The target was CutA, a small bacterial protein named for its link to tolerance of divalent metal ions; the chain used here may be only one domain of it.

Target sequence: MIIIKTTSDSHKAIKLIANTLLNKRYAACVNIIPRIRSKYIWEGRIVESRESVLLIKTVAKMEKKVYTTIKKLHNYDVPEITTIETSNVDTDYLNWINESLKTGK

The binder was a nanobody, a single antibody domain that usually recognises its target through three variable loops, CDR1, CDR2 and CDR3. Residues of both proteins are numbered sequentially along the chains shown.

Starting nanobody: QVQLVESGGGLVQAGGSLRLSCAASGFTIKGEISAWYRQAPGKEREWVAAILGDDSNIKYADSVKGRFTISRDNAKNTVYLQMNSLKPEDTAVYYCYVISDDDYWGQGTQVTVSA

Here is the predicted structure of the unmutated complex.
């Protein structure tokens, strides 16, 4: 399995992305971590913002579809979108992920 | 008590037009995210169009871009979907979805496009 991460200062945009991915079966599960503080360098200064993190649990074959969906719905012009590969996954959890991604019900 | 009520669905010939409405009550849609989803028989529910906060940030699915227009009348607390150049593959139940403090779904309105 893979985990795709994105962040936004709009919790509502994160919810829209999450709902779209789950309804389309591009993701089996998402985690939403609200009210994080992001620090980064912008124009030579350390700046801070409040964001939400979206963690998307899915499989490699869905990666392109997930990226396309995030880019289309995200409120940033250039959003953070990263893929985290897992070295190991519990077998029962992986089976659940695969079952959750089945379409055509 | 919050409700989203869709209307304006029906039967139309290919190439025709329909305008869907989604009237919100119990909360104000101004500044919220408003979206349309659709679900064809035997398929997953898919996103169609969205307004991401103010009326200047609008997004469309590729399959409807150029044919559908999402809009919002904040005075009437209503979201619209203008559907032009309709195709048989646009046949689905169309759902209104609004994100405010909570997520709200309408009950859906049927759109059927005959060849």

The structures and the effects on binding were all computed with a structure prediction model; nothing was measured.

The site lay mostly on helices. K12, A13, K15, L16, N19, T20, N23 and K24 of the target formed one stretch, K72 and L73 another, with loop residues R25, H74, T103 and G104 at the margins. It was a surface rich in lysine, with a few greasy patches, chiefly L16 and L73.

In the starting model, much of the binder's contact came from its framework. Y37 packed against L16 and T20 and hydrogen-bonded to N19 and T20. E44 lay against K24, R25 and T103 and bonded to the backbone of G104, while E46 formed a salt bridge with K24. R45 packed on N23, W47 covered T20, K72 and L73, W105 rested on N19, and D62 paired with K72. K65 was the awkward one, a positive charge close to K72. Among the loops, E32 and I33 of CDR1 met K12 and A13, and Y97, I99 and D103 of CDR3 met K12, K15, L16 and N19. This nanobody was the first baseline.

The first candidate carried two replacements in CDR3, I to M at position 99 and D to Y at position 102. The pair was predicted to diminish binding. In the baseline, I99 packed on K12, K15 and L16 of the target, while D102 only grazed K15. The model did not settle on a placement for either new side chain. M is longer and more flexible than I, and Y removes a negative charge near a lysine, so either change may have contributed.

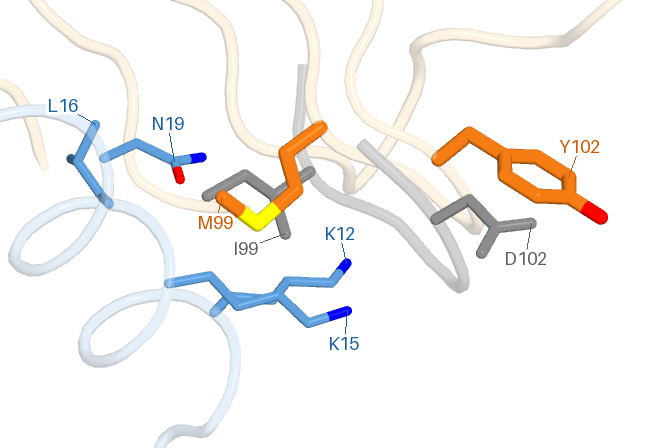
Close-up of I99M and D102Y, with the old side chains in gray, the new ones in orange and target residues K12, K15, L16 and N19 in blue. These views use one predicted model apiece and draw its polar contacts as dashes; the discussion ignores those that don't recur across predictions.

Still working from the starting nanobody, the next candidate combined S to N at position 100 with D to E at position 103. By the model, it was less likely to bind. D103 had made a salt bridge with K15 of the target, and S100 had touched K12 only lightly. E keeps the negative charge of D but is longer, which may have upset a close pairing. The new contacts could not be read with confidence, and the two effects were not separated.

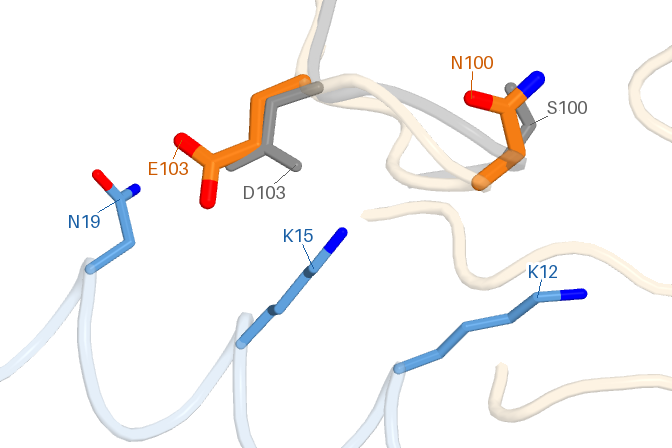
Close-up of D103E and S100N, with target residues K12, K15 and N19.

Two tryptophans came next: K to W at position 59 in CDR2 and S to W at position 100 in CDR3. The candidate underperformed the baseline in silico. Both original residues sat at the edge of the interface, K59 near K72 and H74 of the target and S100 near K12. W is far bulkier than either, so crowding is a plausible cause, though the modelled pose was too uncertain to show it.

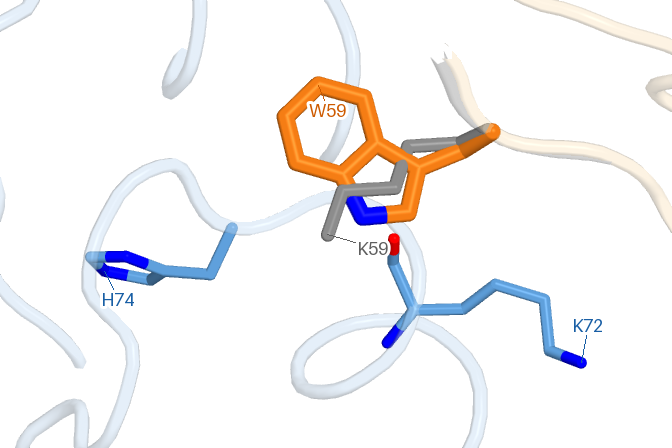
Close-up of K59W, laid onto the earlier design's pose, with target residues K72 and H74.

Another candidate paired I to F at position 33 in CDR1 with Y to H at position 97 in CDR3. The modelled interface deteriorated. I33 had packed on K12 and A13 of the target, and Y97 on L16 and N19. F is larger than I, whereas H is smaller and more polar than Y, so one contact may have become too tight and the other too weak. Neither replacement was tested alone, and neither new side chain was placed reliably.

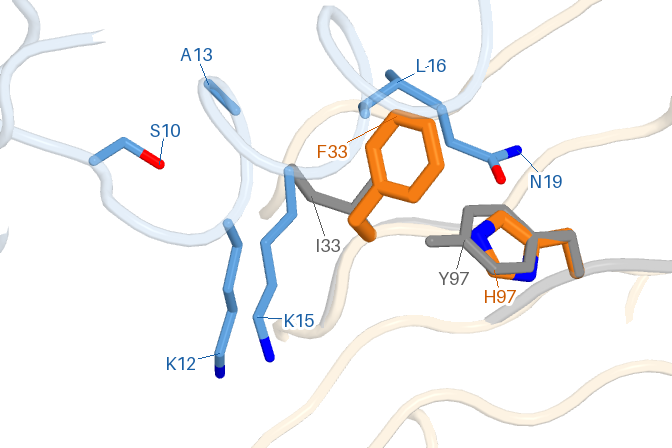
Close-up of I33F and Y97H, laid onto the earlier design's pose, with target residues S10, K12, A13, K15, L16 and N19.

A single replacement followed, I to V at position 99. It was predicted to boost binding, and V99 was carried forward into a new baseline. The old side chain had packed on K12, K15 and L16 of the target; the new one kept K12 and K15 but gave up L16. Contact was therefore lost, not gained, and the listed contacts do not explain the improvement. One possibility is that the smaller, still greasy V relieved some crowding.

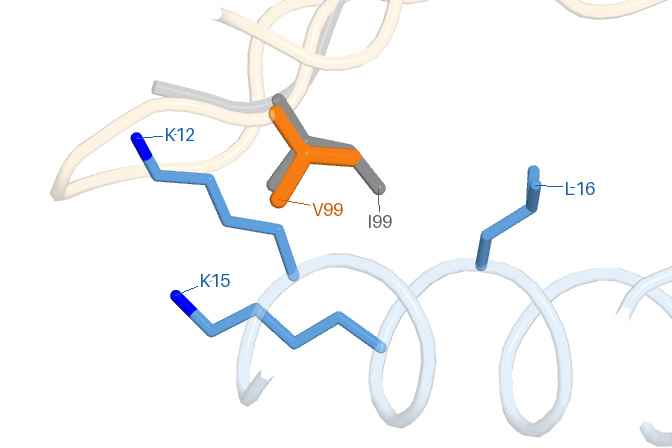
Close-up of I99V, with target residues K12, K15 and L16.

On that baseline, I to V at position 33 was combined with Y to H at position 97. The candidate was much less likely to bind, by the model. I33 still packed on K12 and A13 and Y97 on L16 and N19 before the change. V is a modest trim of I, while H gives up much of the size and greasiness of Y, so the change at position 97 may have been the more disruptive. That remains a guess, because the two were made together and the new pose was unclear.

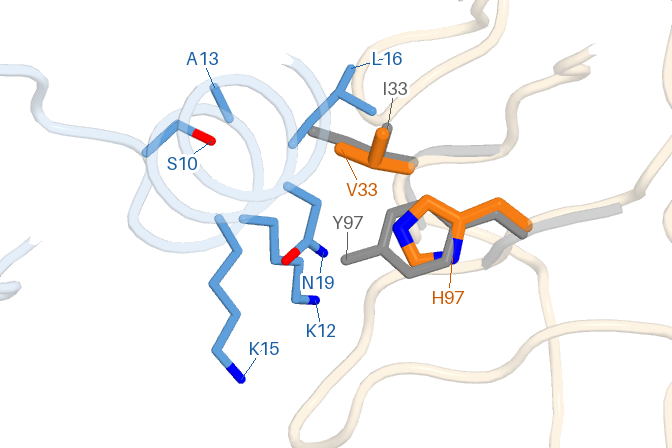
Close-up of I33V and Y97H, with target residues S10, K12, A13, K15, L16 and N19.

The following candidate had A to S at position 50 in CDR2 and Y to M at position 97. Predicted binding fell sharply. A50 had made only a slight contact with L16 of the target, whereas Y97 packed on both L16 and N19. M is greasy but has no aromatic ring or hydroxyl, so it may be a poor stand-in for Y beside a leucine and an asparagine. The model gave no dependable position for either new residue.

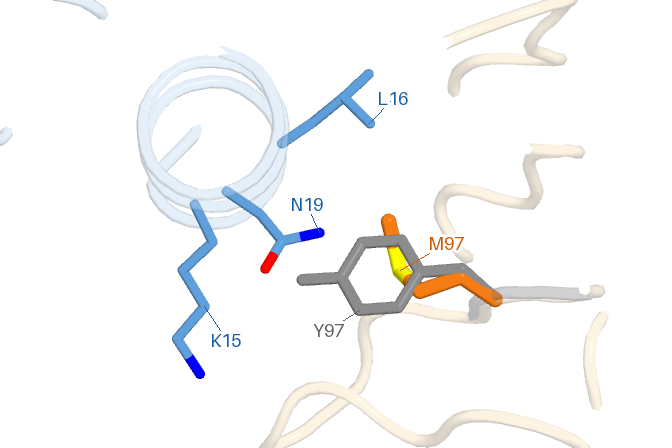
Close-up of Y97M, laid onto the earlier design's pose, with target residues K15, L16 and N19.

Position 97 changed again, this time from Y to R, together with S to N at position 100. In silico, the candidate underperformed the baseline by a wide margin. Y97 had covered L16 and N19, and S100 had lightly touched K12 and K15. R brings a positive charge to a neighbourhood that already holds target lysines, so repulsion is a reasonable suspicion. With no trustworthy pose and a second replacement present, it stays a suspicion.

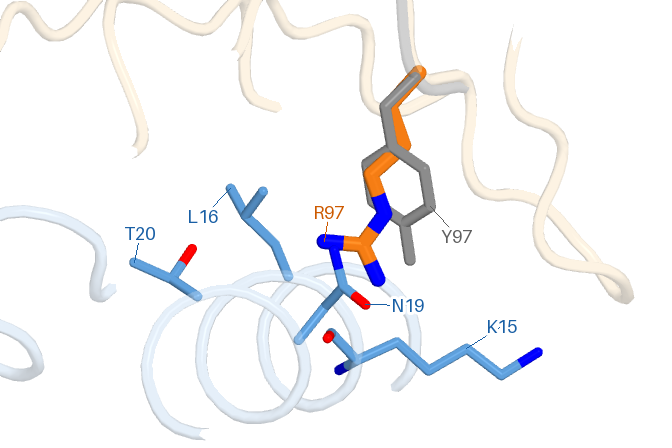
Close-up of Y97R, laid onto the earlier design's pose, with target residues K15, L16, N19 and T20.

Next, E to S at position 32 in CDR1 was joined with L to A at position 52 in CDR2. Predicted binding hardly moved, and the baseline stayed as it was. The salt bridge between E32 and K12 of the target was reduced to a light touch by S32, and A52 lost the slight contacts L52 had made with L16, L73 and H74. Elsewhere, the backbone of G31 gained a hydrogen bond to K12, and K59 packed on L73 and bonded to the backbone of K72. These gains may have offset the losses.

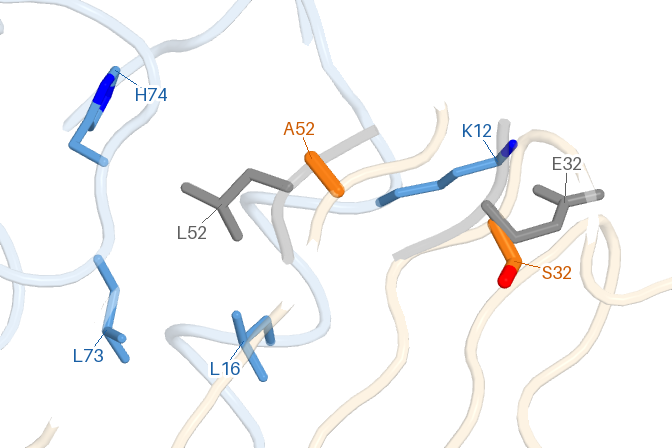
Close-up of E32S and L52A, with target residues K12, L16, L73 and H74.

In another candidate, L became F at position 52 and D became Y at position 103. The modelled interface deteriorated badly. L52 had only skimmed L16, L73 and H74, but D103 held a salt bridge with K15 of the target. Y cannot supply the negative charge of D, so loss of that pairing is a likely contributor. How much F52 mattered cannot be told, since neither new side chain was confidently placed.

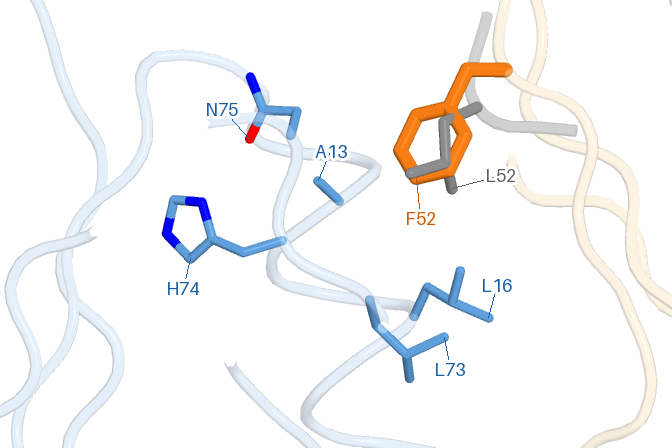
Close-up of L52F, with target residues A13, L16, L73, H74 and N75.

Two CDR2 replacements were then made together, A to R at position 50 and L to H at position 52. The predicted loss of binding was large. A50 had lightly touched L16 of the target, and L52 had brushed L16, L73 and H74. R is much larger than A and carries a positive charge, so it may have fitted poorly where a small residue had sat. The pose offered no firm evidence, and H52 may share the blame.

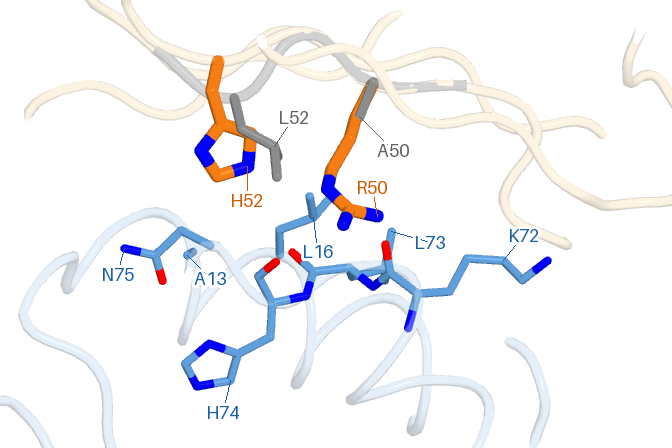
Close-up of A50R and L52H, laid onto the earlier design's pose, with target residues A13, L16, K72, L73, H74 and N75.

The next candidate combined G to E at position 53 with I to K at position 58, both in CDR2. It was predicted to boost binding strongly, and both replacements were carried forward. Neither original residue had a steady contact with the target. E53 now hydrogen-bonded to S10, while K58 still touched nothing consistently. Around them, the backbone of G31 bonded to K12, L52 packed on N75, and the side chain of K59 bonded to the backbone of H74. The new acid, close to a lysine-rich surface, probably helped, but the pair was never split, so K58 cannot be dismissed.

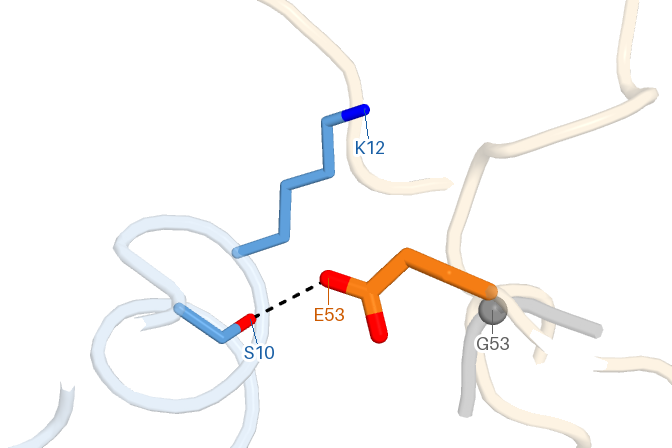
Close-up of G53E, with target residues S10 and K12.

One replacement was made by itself in CDR1, T to S at position 28. The model saw essentially no difference in binding, and the baseline was kept. Neither T28 nor S28 had a steady contact with the target. The two side chains are also similar, small and hydroxyl-bearing, so a neutral result is unsurprising.

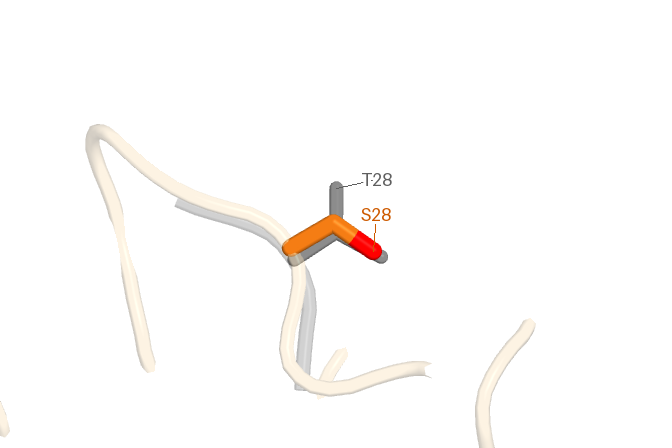
Close-up of T28S, with no target residue close enough to be drawn.

Y to K at position 97 and D to N at position 101 followed, both in CDR3. This candidate was far less likely to bind, by the model. Y97 had packed on L16 and N19 of the target, and the backbone of D101 had hydrogen-bonded to K15. K, like R before it, puts a positive charge near K15 and loses the aromatic ring. That could account for much of the drop, although the pose was uncertain and N101 was changed at the same time.

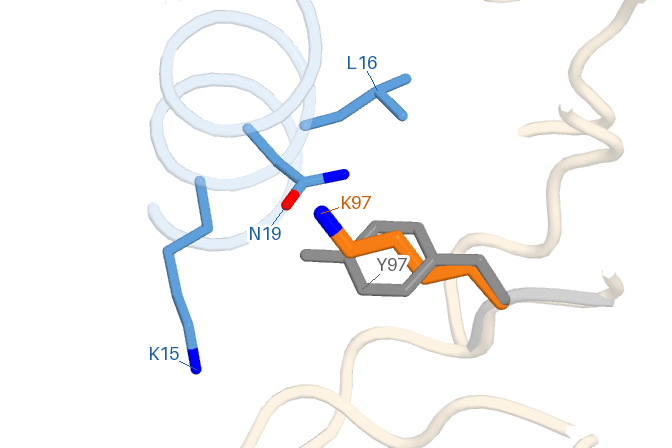
Close-up of Y97K, laid onto the earlier design's pose, with target residues K15, L16 and N19.

The next pair was I to T at position 33 and D to G at position 102. It was predicted to diminish binding. Here the new contacts could be read: I33 had packed on K12 and A13 of the target, whereas T33 packed on L16 instead. G102 touched K15 as lightly as D102 had. E53 gained a salt bridge with K12, but the backbone bond from D101 to K15 disappeared. T is more polar than I, so weaker greasy packing may have outweighed the extra charge pairing.

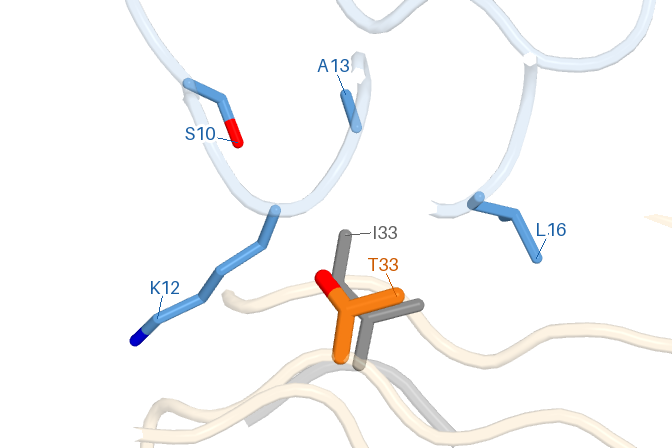
Close-up of I33T, with target residues S10, K12, A13 and L16.

Two residues became isoleucine in the following candidate, A at position 35 in CDR1 and L at position 52 in CDR2. The modelled interface was much worse. A35 had made a slight contact with L16 of the target, and L52 had packed on N75. I is considerably larger than A, so crowding at position 35 is one possible reason. I52 is close in size and greasiness to L, yet its part in the loss cannot be excluded, and the model placed neither residue firmly.

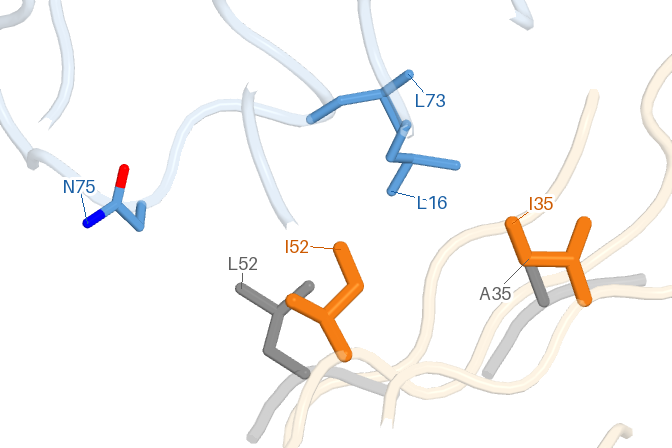
Close-up of L52I and A35I, with target residues L16, L73 and N75.

L to Y at position 52 was then joined with D to K at position 101. The candidate outperformed the baseline in silico, and both replacements were carried forward. L52 had packed on N75 of the target; Y52 packed on L16 instead, and its side chain hydrogen-bonded to the backbone of L73. The backbone bond from position 101 to K15 survived the change of side chain. E53 also came to pack on K12, and K59 on L73. An aromatic ring with a hydroxyl suits a spot offering both greasy and polar partners, which may explain part of the gain; K101 was not tested separately.

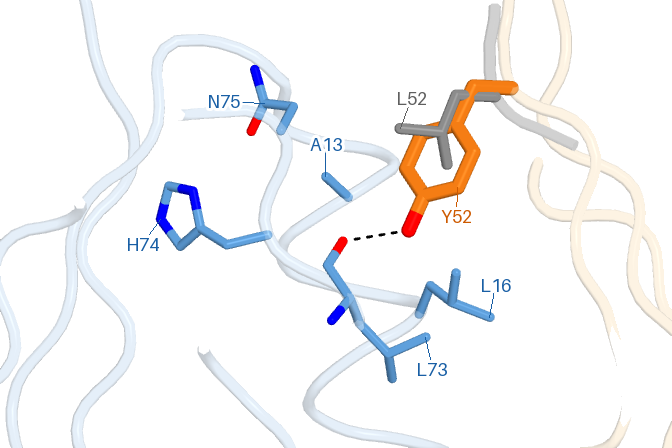
Close-up of L52Y, with target residues A13, L16, L73, H74 and N75.

T to S at position 28 returned on this baseline, now with I to V at position 29, also in CDR1. Predicted binding was again practically unchanged, and neither replacement was kept. None of the four side chains, old or new, had a steady contact with the target. The backbone bond from S100 to K15 was lost in the model, but that did not shift the overall prediction noticeably.

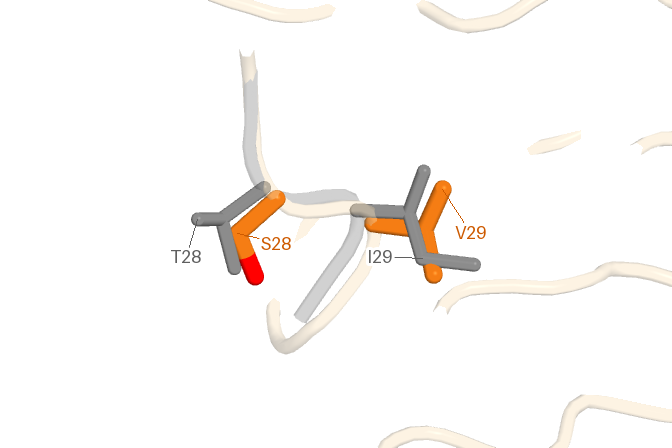
Close-up of T28S and I29V, with no target residue close enough to be drawn.

The best design overall was therefore the baseline carrying Y52, E53, K58, V99 and K101. It was predicted to bind far better than the starting nanobody, with only moderate confidence in the modelled interface.

Best design: QVQLVESGGGLVQAGGSLRLSCAASGFTIKGEISAWYRQAPGKEREWVAAIYEDDSNKKYADSVKGRFTISRDNAKNTVYLQMNSLKPEDTAVYYCYVVSKDDYWGQGTQVTVSA

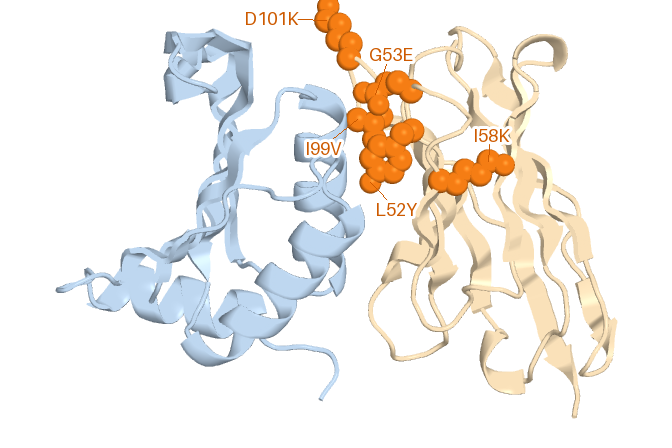
The whole final complex, with the target in pale blue, the binder in pale orange and the side chains that differ from the start shown as orange spheres.

What the predictions favor on this target is, first, negative charge on the binder opposite the lysines. E32 and E53 faced K12, D103 faced K15, E46 faced K24 and D62 faced K72. The case is not uniform: removing E32 alongside L52 was neutral, while both candidates that altered D103 lost predicted binding, each with a second replacement present. Positive charge was not barred everywhere, since K58 and K101 both sat in improved designs, but neither side chain had a steady contact of its own.

Second, the greasy patches seem to want side chains of the right size and kind. Position 97 is best left as Y: H, M, R and K all came with losses, though always in company. Position 33 favors I over F, V or T, with the same caveat. At position 99 V was better than I, the clearest lesson here because it was tested alone, and M did worse in a pair. At position 52 Y was the only residue to accompany a gain; A was neutral, and F, H and I came with large losses, all in pairs.

Third, the small residues A35 and A50 are safer left alone, as is S100, where N and W both accompanied losses. W at position 59 is also best avoided, because K59 came to reach L73 and the backbone of H74. The framework contacts through Y37, E44, R45, E46, W47, D62 and W105 were never altered; they underpin the modelled interface and are sensible to preserve. Position 28 offers little leverage, since S there made no noticeable difference.